# A nanobody at the edge of a cyanophycinase

The target, a cyanophycinase from the Microgenomates group, or possibly one domain of it: MNADIIIGESSGAMIVGEFRPTYQNNKTIVTKGLGILKDTIIEAHYTQRDNHQALRDEMKMSGVEYGIGIDNNTGIIIDTKTYPKKYDVVGSGLVELIKKS

The starting nanobody, numbered sequentially along its chain: QVQLQESGGGLVQPGGSLRLSCAASGLIFIIGTTGWFRQAPGKEREFVAMIRWRGGGTDYADSVKGRFTISRDNGKNTVYLQMDSLKPEDTAVYYCAATRVRLRGVYPDGLFFSWGQGTQVTVSS

Computed backbone of the complex, before any changes:
């Protein structure tokens, strides 16, 4: 895929990664996403719902190399050929990029 | 729109110390991470140190760990790099850079949107 991707705050943004968080039976599990961003899981509402630990848990569950936390009203613009080395942030909030330790 | 200006470079003998400053102006509230990178002649630019603005925390390249200390003065919007026990291999142009992204464990220079003009550090006997 050669297109730039704008990733928003909703569950639609979370599906762009290789895995996504999914709520099932009152708990979060990881399921397969679209795989547009390989080796990545994305968590939305990052600051607003205090999803910091959730993202780390989801990274462990899925085994991905990268986690991205995205605040409300915030997106990223990515050329998939250069990810994660380069992307832009748009909107009013924060983005956190975490490499697996 | 963030503007960065480095200062504090110079010539120093091996074993000596220098303190670099990076003054930020403009829309500083969007800064997630400030970092120092360096580039020696004929070499690729390399990560040196970083400090996260919100939530705190620092990280360093292995080659400088224990000798360099990054710190931040919130009141002046200034980041410092204290460089102790300098070696000839630390000779380089040092650049301050800022990104909107809070970075943990990976510091690609392509995510840094604002860069200073650089300050020369020369370590020579």

Our site lay near the target's C-terminus. The nanobody's CDR3 ran alongside the strand from L94 to K99, pairing backbone to backbone, and also reached the stretch from K85 to V89. All structures and binding effects here were computed, and none was measured. At each step, edits were made to the template, meaning the best design so far, and judged against it.

## CDR3 along the target strand

We began with P108F, where the binder's proline had rested against target K85. The variant behaved as an improved binder in the prediction and became the template. The phenylalanine reached both P84 and K85, and binder L111 picked up target L97, although binder V106 let go of K99. A broad ring probably covered this loop better than proline could.

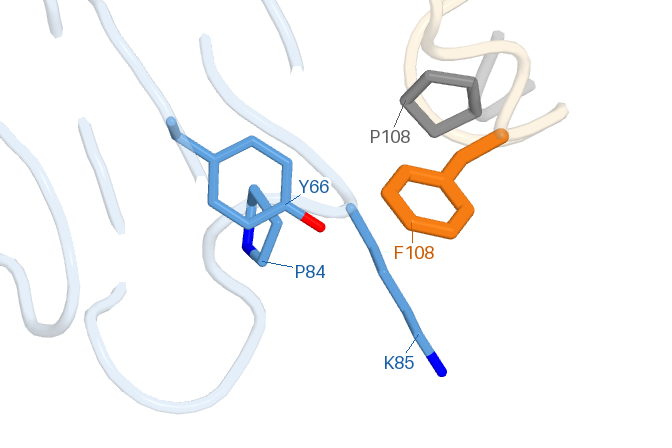
P108F beside target Y66, P84 and K85, with the old side chain gray, the new one orange and the target's residues blue. Dashes in these pictures mark polar contacts in a single prediction; the description keeps to bonds found in a majority of the models.

Next came R104T. This binder arginine had formed a salt bridge with target E96, packed against E96 and I98, and sat near the like charge of R56. Predicted binding came out level, so the template stayed. Threonine hydrogen-bonded to E96, touched I98 and kept the backbone bonds to L97 and K99. Losing a salt bridge may have been offset by relieving the repulsion.

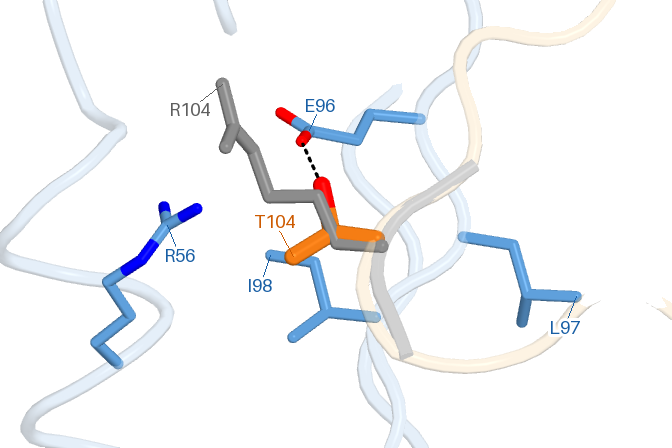
R104T with target R56, E96, L97 and I98.

The third step was I28T/R104T/G105R. Binder I28, in CDR1, had no steady contact, R104 sat as before, and G105 only grazed target K99. Predicted binding improved, and all three edits entered the template. T104 again bonded to E96, while R105 hydrogen-bonded to the K99 backbone and lay against S101. T28 made no steady contact. Elsewhere, binder V106 regained K99 and R102 lost L94. Since R104T alone had been neutral, the reach of R105 was a plausible contributor, though this step did not isolate it.

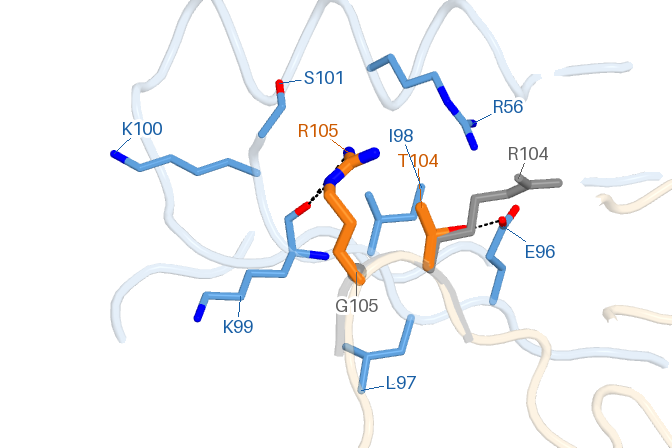
R104T and G105R with target R56 and the stretch from E96 to S101.

Then we had V101K/L103F/T104I. Binder V101 had nestled against target Y87, V95 and E96, L103 against L97, and T104 against I98 while bonding to E96. With these edits installed, the binder was predicted to be far inferior. No reliable pose emerged. A charge in a largely nonpolar spot, extra bulk and a missing hydroxyl were all suspects, and we could not separate them.

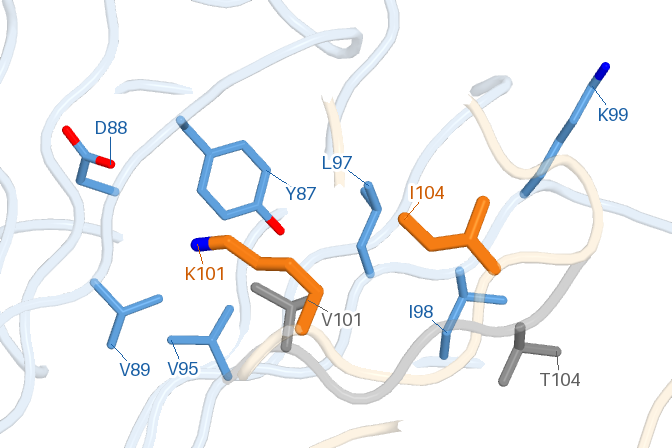
V101K and T104I laid onto the template's pose, near target Y87, V89, V95, L97 and I98.

F108V replaced the binder ring that lay over target P84 and K85. This variant behaved as a weaker binder in the prediction. Valine held K85 but lost P84, presumably because it was too short to span both.

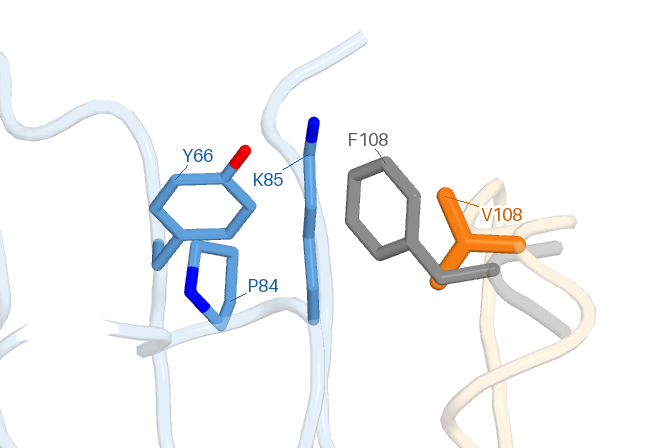
F108V with target Y66, P84 and K85.

T104R put arginine back where the binder's threonine bonded to target E96 and touched I98. The computed result was a large loss, with no dependable pose. Recall that arginine had done as well as threonine when its neighbor was glycine. Now it stood beside R105, and adjacent positive charges may have been too much near target R56, K99 and K100.

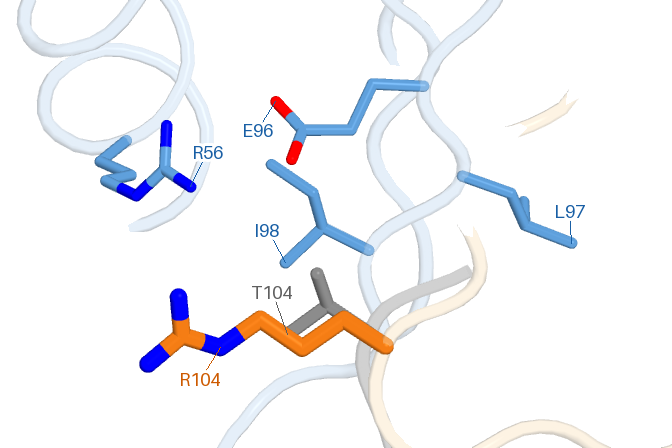
T104R with target R56, E96, L97 and I98.

V101E changed the binder valine tucked against target Y87, V95 and E96. Predicted binding suffered severely, and the complex could not be placed with confidence. Here the edit stood alone. A carboxylate would be costly to bury among nonpolar groups and might also be repelled by E96.

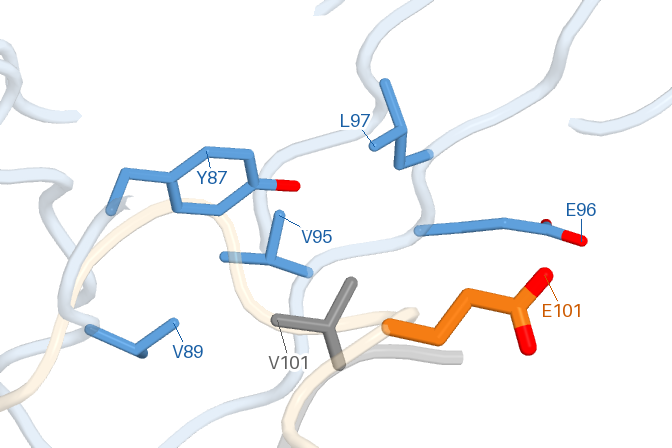
V101E laid onto the template's pose, among target Y87, V89, V95, E96 and L97.

## Positions away from the contact surface

R52H took us to CDR2, where the binder's arginine had no steady contact with the target. With histidine installed, the binder was predicted to be superior, and it became the template. H52 made no steady contact either, so the contacts did not explain the gain.

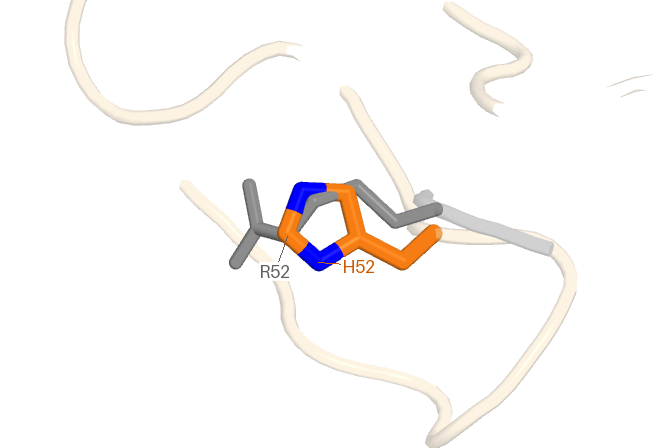
R52H, with no target residue close enough to be drawn.

D109E lengthened a binder side chain in CDR3 that also lacked a steady partner. The variant behaved as the template's equal in the prediction and was not kept. Glutamate found no partner either, as we might expect for a conservative change off the interface.

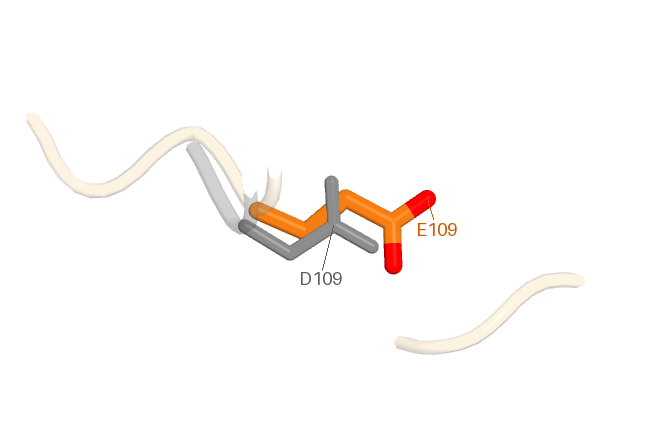
D109E, with no target residue near enough to appear.

## The target's loops at P84 and S101

F108I returned us to the binder ring on target P84 and K85. The computed result was a loss relative to the template. Isoleucine still touched both residues, but binder L111 lost target L97. Reaching P84 was apparently not enough, and the ring's shape or area may have mattered.

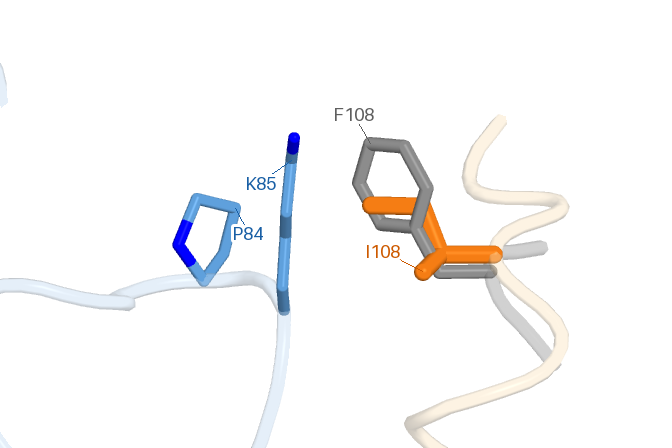
F108I with target P84 and K85.

R105S shortened the binder residue that bonded to the backbone of target K99 and lay against S101. Predicted binding fell sharply. Serine merely packed against K99, and the damage spread: binder R102 lost its salt bridge to E96, and L111 lost L97. This suggested that R105 helped to seat the whole loop.

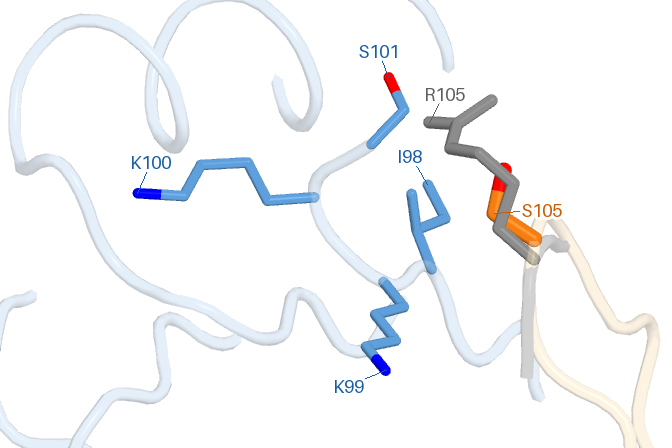
R105S with target I98, K99, K100 and S101.

In T104F/R105D/F108Y, the outgoing binder residues had held target E96 and I98, K99 and S101, and P84 and K85, respectively. With these edits in place, the binder was predicted to be much poorer. F104 kept the backbone pairing and packed on E96 and I98, but lacked the side-chain hydrogen bond. D105 hardly reached K99 or S101. Y108 kept the ring's contacts, and binder R102 regained L94. Given the serine result, losing R105 was a likely cause, though the other edits could have contributed.

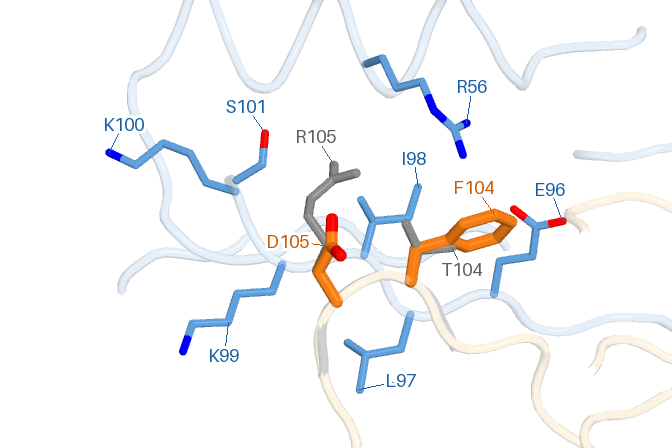
T104F and R105D with target R56 and the stretch from E96 to S101.

F108L put another side chain in place of the binder phenylalanine on target P84 and K85. In the prediction, this variant behaved as a weaker binder. Like isoleucine, leucine touched both residues while binder L111 lost L97. Valine, isoleucine and leucine had now all fallen short, which pointed to a preference for a flat aromatic face over greasiness alone.

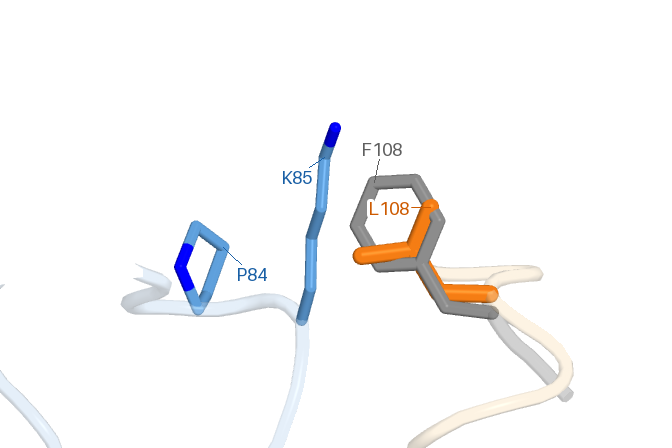
F108L with target P84 and K85.

## Around target Y87 and V89

F113A removed a binder ring that leaned on target V89. The computed result was parity, and the template stayed. Alanine made no steady contact, so this packing seemed dispensable, perhaps because binder R100 also covered V89.

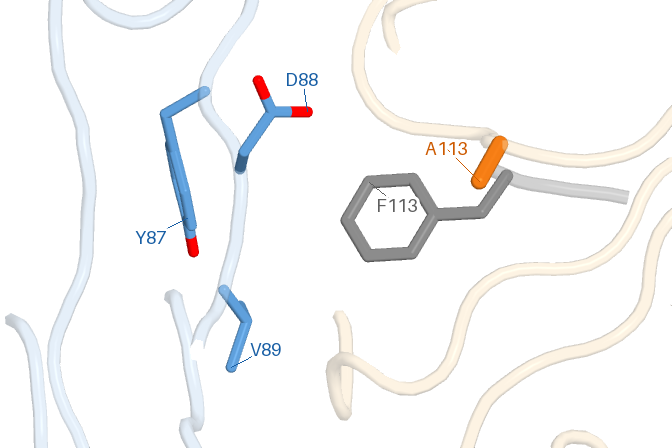
F113A with target Y87, D88 and V89.

Next was V101I/R102Y/F113Y. Binder V101 had touched target Y87, V95 and E96, and F113 had touched V89. R102 had salt-bridged to E96 and paired with the backbone of V95 and L97. Predicted binding suffered badly. I101 kept Y87 but traded V95 and E96 for V89, and Y113 had no steady contact. Y102 packed against L94 and E96, but lost the salt bridge and the backbone bond to L97. Since F113 had seemed dispensable, the disturbed strand pairing at 101 and 102 was the likelier cause, though neither edit was tested alone.

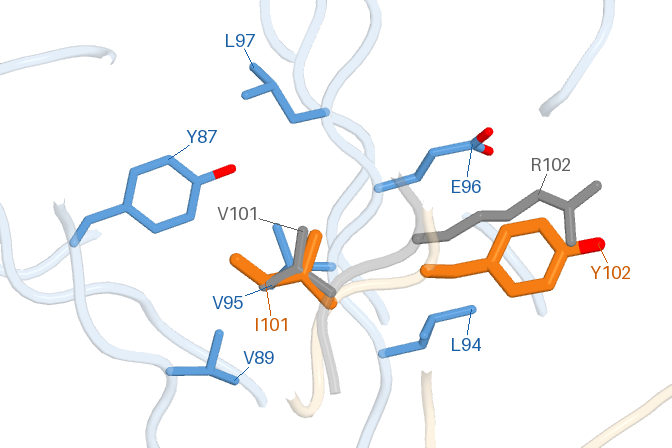
V101I and R102Y with target Y87, V89 and L94 through L97.

L111S changed the binder leucine that lay against target K85, K86, Y87 and L97. With serine installed, the binder was predicted to be far inferior, and no trustworthy pose was found. Leucine had bridged the K85 loop and the paired strand, a job that a small polar side chain probably could not do.

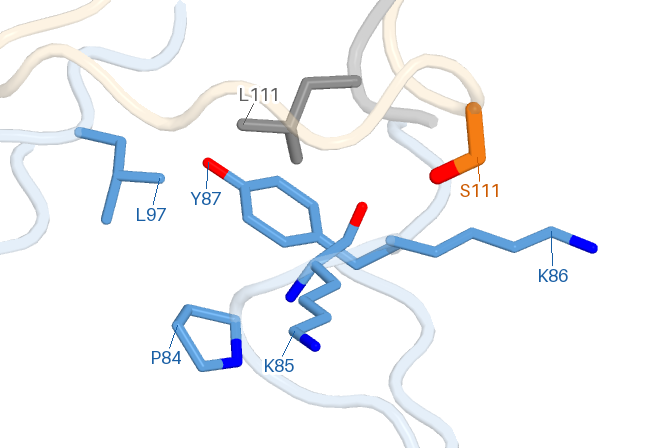
L111S laid onto the template's pose, near target P84, K85, K86, Y87 and L97.

## The two ends of the strand

R105W again replaced the binder arginine that held the backbone of target K99 and touched S101. The variant behaved as a severely compromised binder in the prediction and gave no convincing pose. Size alone seemed no substitute for arginine, whose flexible chain and hydrogen-bonding tip presumably suited this spot better than a rigid ring.

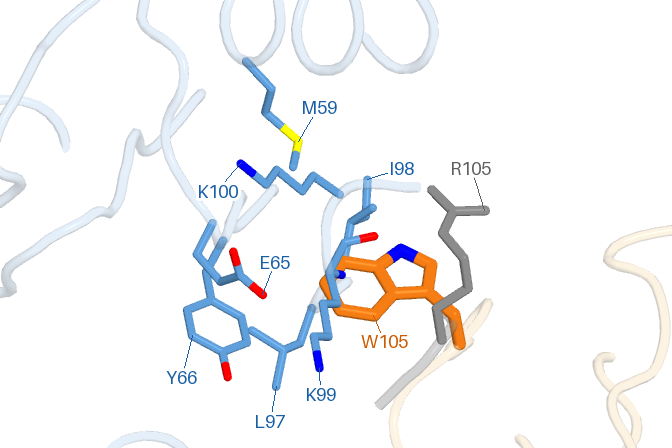
R105W laid onto the template's pose, near target M59, E65, Y66 and L97 through K100.

G32F, in CDR1, changed a binder glycine that just brushed target L94. Predicted binding was on a par with the template, and the edit was not kept. The ring did pack against L94, but extra contact at this margin apparently bought nothing.

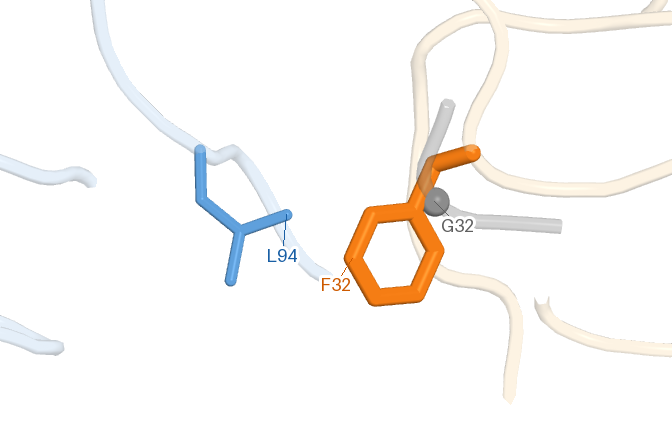
G32F with target L94.

## What the target wants

The best design carried I28T/R52H/R104T/G105R/P108F. It was predicted to bind far better than the starting nanobody, with moderate confidence in the modelled interface.

Its sequence: QVQLQESGGGLVQPGGSLRLSCAASGLTFIIGTTGWFRQAPGKEREFVAMIHWRGGGTDYADSVKGRFTISRDNGKNTVYLQMDSLKPEDTAVYYCAATRVRLTRVYFDGLFFSWGQGTQVTVSS

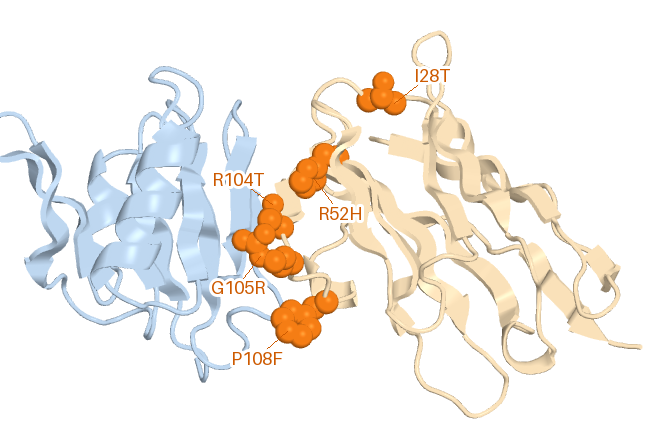
The whole final complex, with the target pale blue, the binder pale orange and the side chains that differ from the start as orange spheres.

The predictions favored a CDR3 that paired with the target strand, using the backbone of binder residues 102 and 104 to hold target V95, L97 and K99. Along that run, they favored a compact nonpolar valine at 101, arginine at 102 opposite E96, threonine at 104, and arginine at 105 reaching K99 and S101. The case for R102 rested on its contacts and a combined edit. Binder R100, L103 and V106 also lined the interface but were never varied alone.

On the other flank, the predictions favored phenylalanine at binder 108 over target P84 and K85, and leucine at 111 linking K85, K86 and Y87 to L97. They also preferred histidine to arginine at 52, for reasons the contacts did not reveal, and were indifferent to the swaps tried at 32, 109 and 113.

They disfavored charge at binder 101, most clearly negative charge, and arginines at both 104 and 105 together. They likewise argued against serine or tryptophan at 105, an aliphatic side chain at 108, and a small polar residue at 111.